The starting design is an 85-residue minibinder that rests its second and third helices against the small subunit of phosphomevalonate dehydratase from an unclassified Candidatus Bathyarchaeota. All structures and binding changes described here come from computation, not from experiment.

Target sequence, possibly one domain of the protein: MRSIEIEIKGRGLIHGIAQGEALVTSQPISFLGGVDPKTGLIIEKGHEIEGSNITKKILIFPNGKGSTVGSYTLFAMAKNGTKPAGIINRKTEPIIAAGCAIAKIPLIDNPEIDPIKQIDTGDFVIINSSEGLIKIKKKET

Starting design: MSEKELEALIQEVLRRFDKKAAKIKDYWLSLGITEGQFNRAVNFVRRIIRIILEEEAGDVDVDDLIDTLVNAVRILLRIEYKAMQ

In silico complex, binder last:
């Protein structure tokens, strides 16, 4: 028995299939000024995951914050090849929704179980946002 | 591209976007979305269009951009609609 798999449902906002290593934070993310779109690094000083790279991760956070220009930052990340593979929010707000739409990042929000409590950084996560499905393969410890 | 040429491109893309966004307005109003909610979603996306063109004009498929951003309006309105329930 090598791993525990969990399946939960949520609201698919931007449809697609994505998978990757989970990167989880309980803090809102500002894409303008908080993420470097050229590198994929979290650069907001004092952020819980400062210095982590979000490129190709399944990024789990409660909501976006800050400037509407953050939607463009997500688009720039897509063009730079540094975008996350997919996003799970507690409750998505307009910055992230519009950004994911234009960056073509699969997005689920409002999962039936709080994803920030259920998923740990390093777990492997598969999302099928067309079906509202989140599959979590817990990392062994 | 000069500042005048870029501004002309931005205004033309915004005009085409506005025309396409107008086609979905009556549907959303019929669901109870207010004109104010609709206009806020459109204006949010118009700001994004301007920023993209200011930064990426030579690298953007304008037709795909417009269609993608009309879809962004739908997503924003879907969020507003669900919050009213």
């Amino acid at each position: 028995m090598r791993s525990i798999e969990i399946e939960i449902k949520g609201r698919g906002l931007i449809h697609g299939i994505a998978q990757g290593e989970a990167l989880v934070t309980s803090q809102p993310i500002s894409f303008l000024g908080g993420v470097d779109p050229k590198t994929g690094l979290i650069i907001e000083k004092g952020h819980e995951i400062e210095g982590s790279n979000i490129t190709k991760k399944i990024l789990i956070f409660p909501n976006g914050k800050g400037s509407t220009v953050g939607s463009y930052t997500l688009f720039a990340m897509a063009k730079n090849g540094t975008k996350p593979a997919g996003i799970i929010n507690r409750k998505t707000e307009p910055i992230i929704a519009a950004g994911c739409a234009i960056a073509k990042i699969p997005l689920i929000d409002n999962p039936e179980i709080d994803p920030i409590k259920q998923i740990d950084t390093g777990d492997f996560v598969i999302i099928n946002s067309s079906e509202g499905l989140i599959k979590i393969k817990k990392k062994e410890t | 591209m000069s500042e005048k040429e870029l501004e002309a491109l931005i205004q033309e893309v915004l005009r085409r976007f506005d025309k396409k966004a107008a086609k979905i307005k009556d549907y959303w109003l019929s669901l109870g979305i207010t004109e104010g909610q609709f206009n806020r979603a459109v204006n949010f996306v118009r700001r994004i269009i301007r920023i993209i063109l200011e930064e990426e004009a030579g690298d953007v498929d304008v037709d795909d951009l417009i269609d993608t951003l009309v879809n962004a309006v739908r997503i924003l309105l879907r969020i507003e609609y669900k919050a009213m329930q």

On binder helix 2, F44 lies against the target's T68, P94, I95 and A98, while I48, I51 and I52 cover the target's V69, S71, Y72 and F75. Helix 3 runs from the target's K104 and I102 past P94 to the strand bearing L13 and I14. Each round makes one swap in the working design, the best so far.

Is predicted binding diminished in the A72->D variant? Yes, greatly. The alanine, on helix 3, only grazes target A101, and the variant cannot be placed reliably, so its contacts are unknown. A plausible reading is that a larger, charged side chain fits poorly against this nonpolar surface. A72 stays.

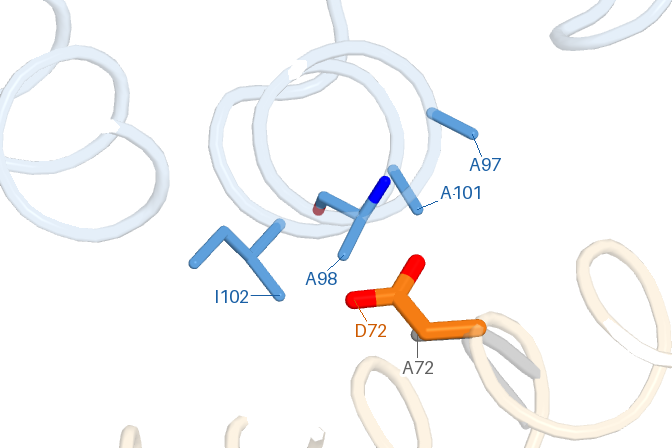
A72->D is laid onto the earlier pose, with the old side chain gray, the new one orange, and target A97, A98, A101 and I102 blue. Dashes in these pictures mark polar contacts in a single prediction; only those that persist from model to model count as bonds in the text.

Which word fits the modelled binding of I75->V, stronger or weaker? Stronger. Isoleucine at this helix 3 position touches target I14, whereas valine meets both L13 and I14, although binder T68 loses target I102. Shedding one carbon may let the helix settle closer to the strand. V75 enters the working design.

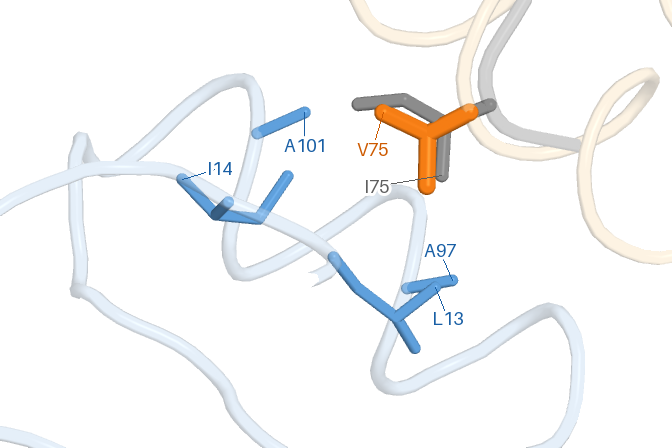
I75->V is shown with target L13, I14, A97 and A101.

Would D64->Y be a gain or a loss for predicted binding? A loss. The helix 3 aspartate forms a salt bridge with target K104, which the neutral tyrosine hardly reaches. Binder T68 regains target I102, but the backbone hydrogen bond from binder D59 to target K79 disappears. The missing charge pair is a likely cause, and D64 is kept.

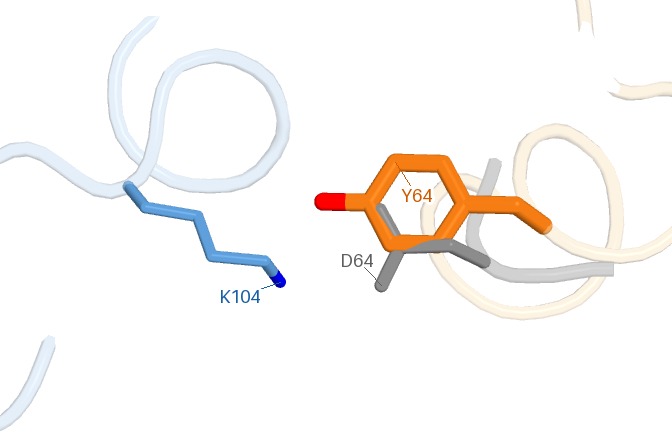
D64->Y is shown with target K104.

Does E56->V raise, lower or preserve computed binding? It lowers it sharply. The helix 2 glutamate hydrogen-bonds to target Y72 and lies against K79. Valine touches target F75 and K79, but its side chain cannot hydrogen-bond. Binder I48 also shifts from target S71 to I102, and binder R78 loses its bond to the target's G12 backbone. The site seems to need a long polar side chain, and E56 remains.

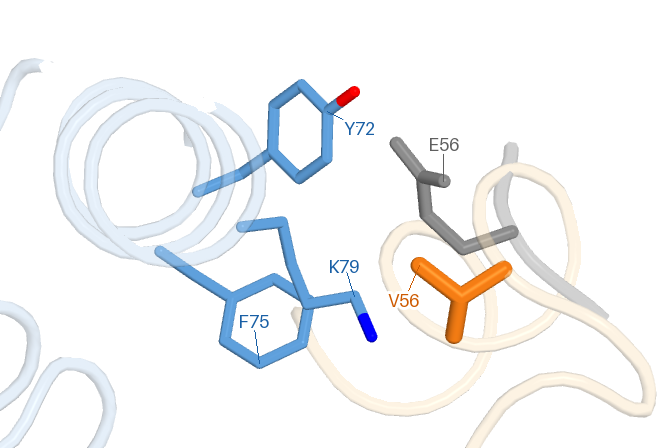
E56->V appears beside target Y72, F75 and K79.

Is expected binding diminished by I79->L? No, it is enhanced. The helix 3 isoleucine touches only target L13, while leucine adds E93 and P94. Binder L76 also gains target A98, as binder L69 loses I102. Leucine is the same size but branches farther from the backbone, which may suit this surface better. L79 is carried forward.

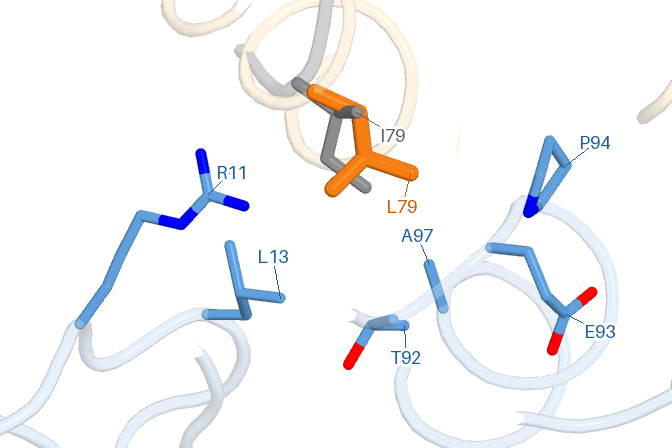
I79->L is shown with target residues including L13, E93 and P94.

Is the V62->T variant predicted to be a stronger or a weaker binder? Neither, it is about equal. Neither side chain keeps a steady contact with the target from this spot on helix 3, so the added hydroxyl presumably has little to act on. V62 stays.

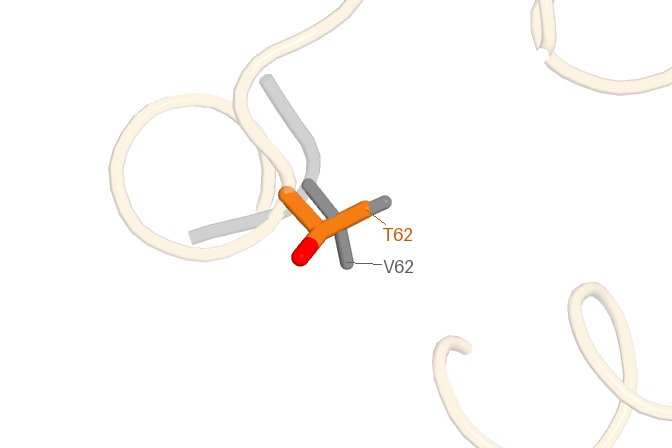
V62->T is shown with no target residue near enough to draw.

Would L76->W be a gain or a loss for modelled binding? A large loss. On helix 3, leucine sits against target P94 and A98, whereas tryptophan meets P94 and I95. Contacts shift widely: binder F44 loses target P94, for example, and binder I48 and L69 gain target I102. This suggests that the double ring is too bulky and displaces the binder. L76 is retained.

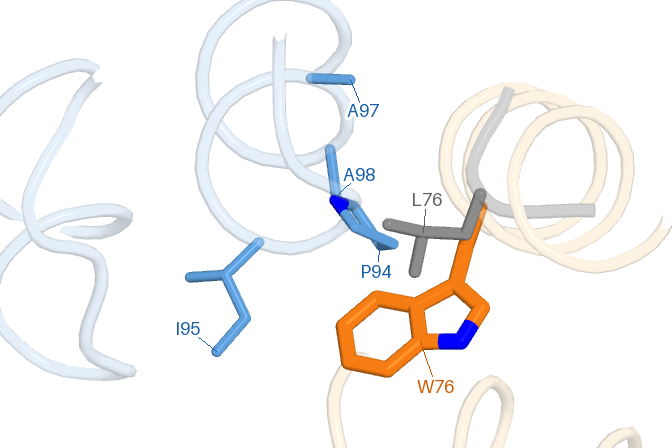
L76->W appears among target P94, I95, A97 and A98.

Does E55->K raise, lower or preserve predicted binding? It preserves it. Both side chains lean from helix 2 onto target Y72, so the contact probably depends on their carbon stems more than their charge. A salt bridge from binder D59 to target K79 is lost at no evident cost. The working design keeps E55.

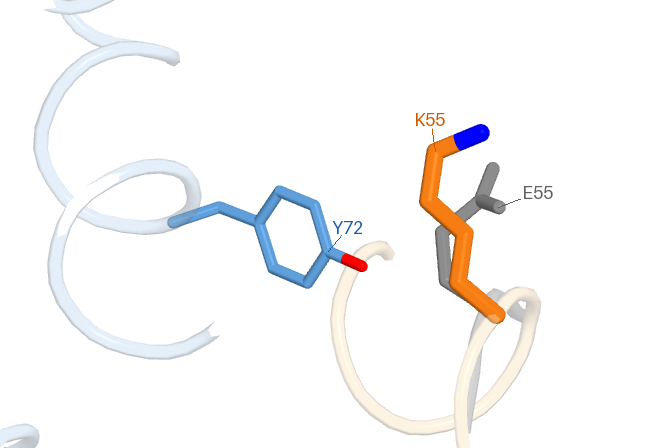
E55->K is shown with target Y72.

Is computed binding diminished in the K82->D variant? No, it improves. Near the end of helix 3, lysine rests against target R11, positive beside positive. Aspartate keeps that contact and adds a salt bridge, the likely source of the gain. Meanwhile binder T68 picks up target K104, and binder L79 gives up target E93 and P94. D82 joins the working design.

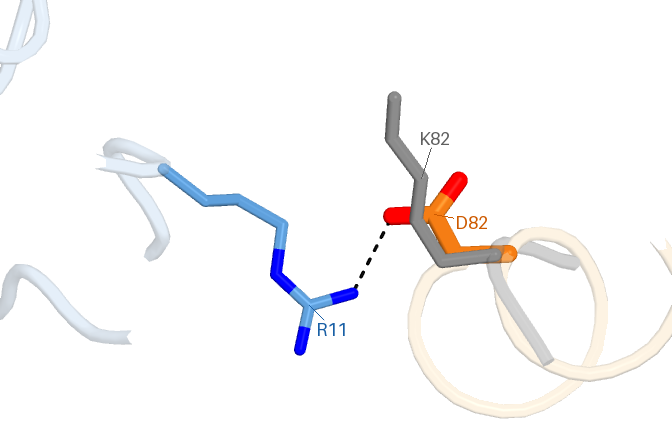
K82->D appears beside target R11.

Which describes the expected binding of I52->V, stronger or weaker? Neither, it is much the same. Valine still reaches target Y72 and F75 from helix 2, so the extra carbon appears dispensable, even though binder L76 slips off target A98. I52 stays.

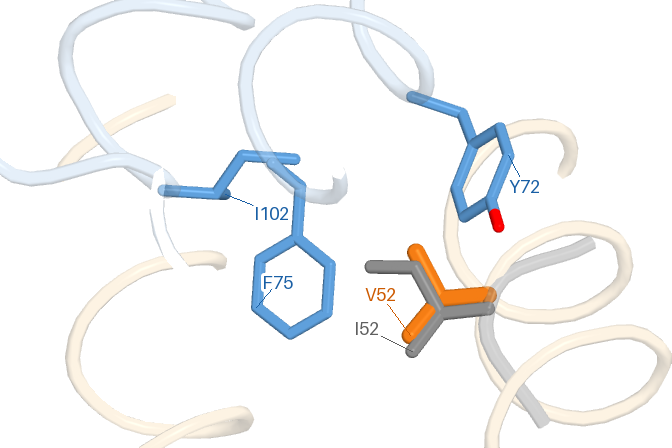
I52->V is shown with target Y72, F75 and I102.

Would N71->D be a gain or a loss for predicted binding? Neither one. The helix 3 asparagine just brushes target I14 and A101, and aspartate brushes only A101. Binder T68 loses target I102 and K104 without apparent penalty. Position 71 seems peripheral enough to tolerate a charge, but the swap is not kept.

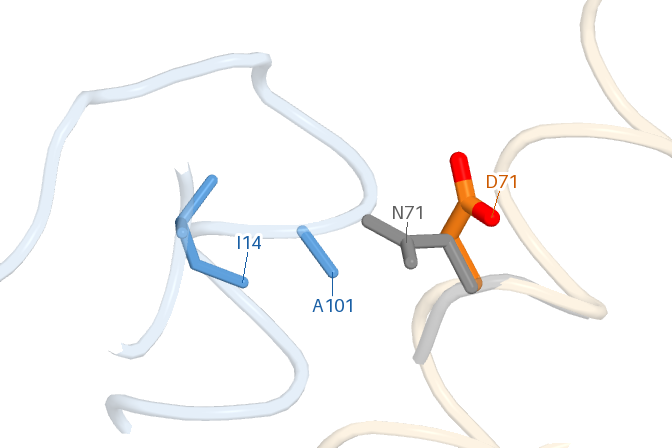
N71->D appears with target I14 and A101.

Does the binder swap T68->R raise, lower or preserve modelled binding? It preserves it. Like threonine, arginine touches target I102 and K104 from helix 3. It adds a hydrogen bond to the I102 backbone but brings a positive charge close to K104, and the two effects may cancel. The threonine remains.

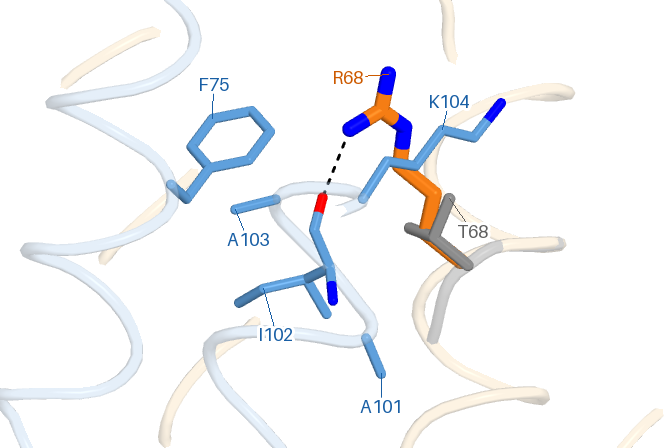
Binder T68->R is shown with target residues including F75, I102 and K104.

Is expected binding diminished by I51->Y? No, it holds about level. Either side chain covers target V69 and Y72 from helix 2, and no other contact changes. There seems to be room for a ring but no reward for it, so I51 is kept.

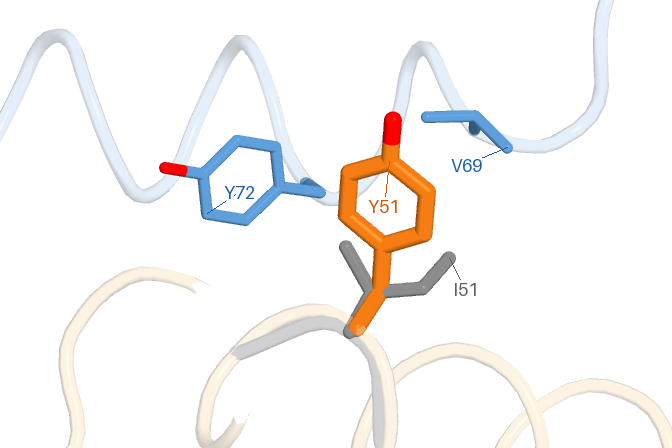
I51->Y appears beside target V69 and Y72.

Is computed binding stronger or weaker with L76->F? Much weaker. Phenylalanine keeps leucine's contact with target P94 but loses A98, while binder I48 gains target I102 and binder L79 regains P94. As with tryptophan, an aromatic ring appears to be the wrong size or shape for this part of helix 3. L76 stays.

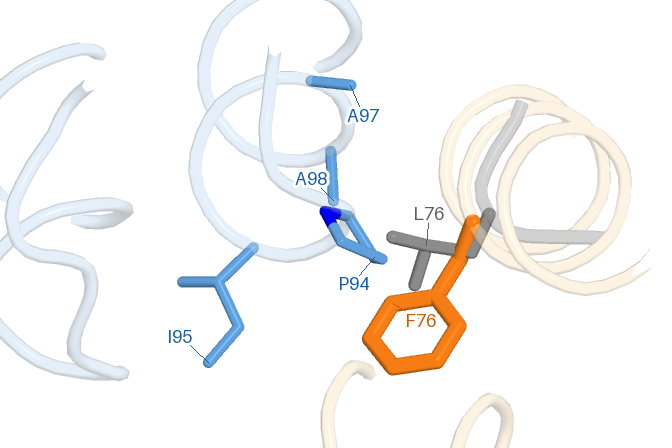
L76->F is shown with target P94, I95, A97 and A98.

Would D64->E be a gain or a loss for modelled binding? Neither. Glutamate keeps the salt bridge to target K104 and also lies along that lysine, while binder T68 loses target I102. Set beside the tyrosine result, this suggests that charge matters more here than exact length. D64 is retained.

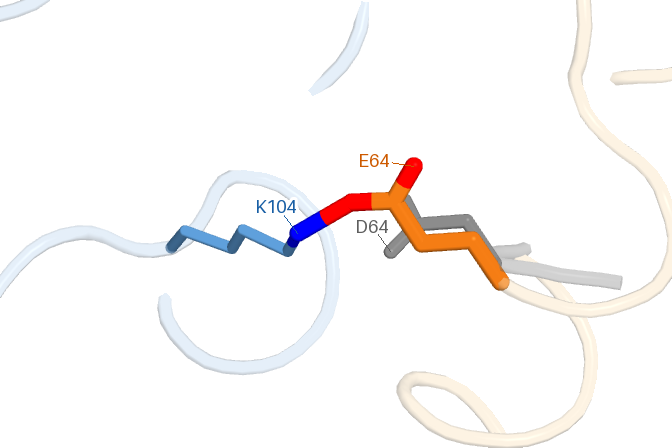
D64->E appears with target K104.

Does I52->F raise, lower or preserve predicted binding? It lowers it. Phenylalanine touches the same target Y72 and F75 as isoleucine and valine, so its own contacts do not explain the drop. Binder I48 gains target I102, but binder D59, V60 and T68 lose target K79, F75 and K104 respectively, hinting that the ring pushes its neighbours away. I52 remains.

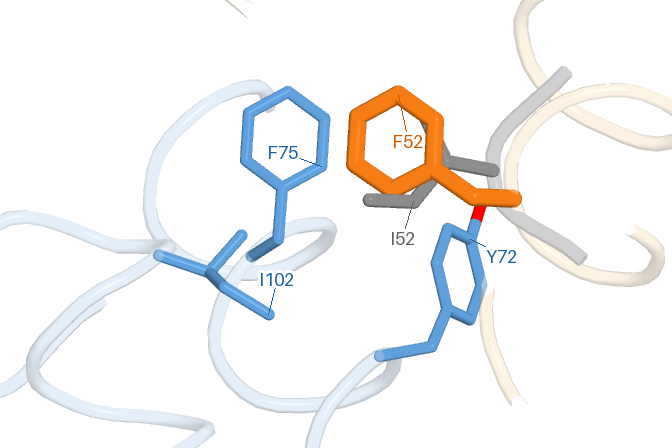
I52->F is shown with target Y72, F75 and I102.

The best design overall carries I75->V/I79->L/K82->D and is predicted to bind far better than the start.

Final design: MSEKELEALIQEVLRRFDKKAAKIKDYWLSLGITEGQFNRAVNFVRRIIRIILEEEAGDVDVDDLIDTLVNAVRVLLRLEYDAMQ

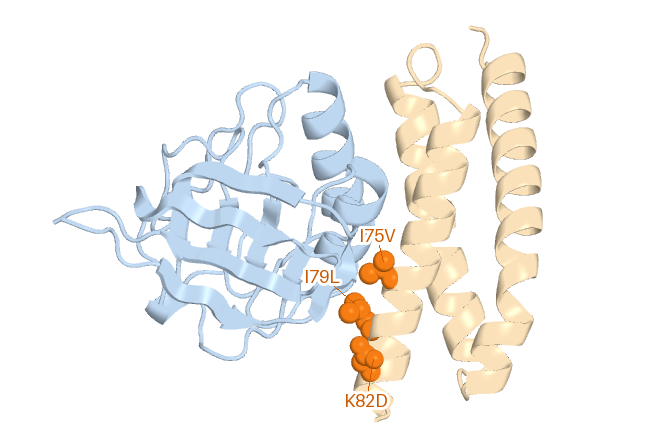
The final complex has the target in pale blue, the binder in pale orange, and side chains that differ from the start as orange spheres.

For this target, the predictions favor a closely fitted nonpolar centre. On helix 3, that means a small alanine at 72 against target A98, leucine at 76 against P94 and A98, and valine at 75 with leucine at 79 along the target's L13 and I14. On helix 2, it means isoleucine or valine at 52 against target Y72 and F75. Binder F44 and I48 also sit in the interface, though no round tests them.

Around that centre, the predictions favor acidic side chains facing the target's positive ones: binder E56 at target K79, with a hydrogen bond to Y72, aspartate or glutamate at 64 facing K104, and aspartate at 82 facing R11. Binder positions 51, 55, 62, 68 and 71 tolerate the swaps tried. The changes to avoid are aspartate at 72, aromatic bulk at 52 or 76, and trading the acids at 56 or 64 for uncharged residues such as valine or tyrosine.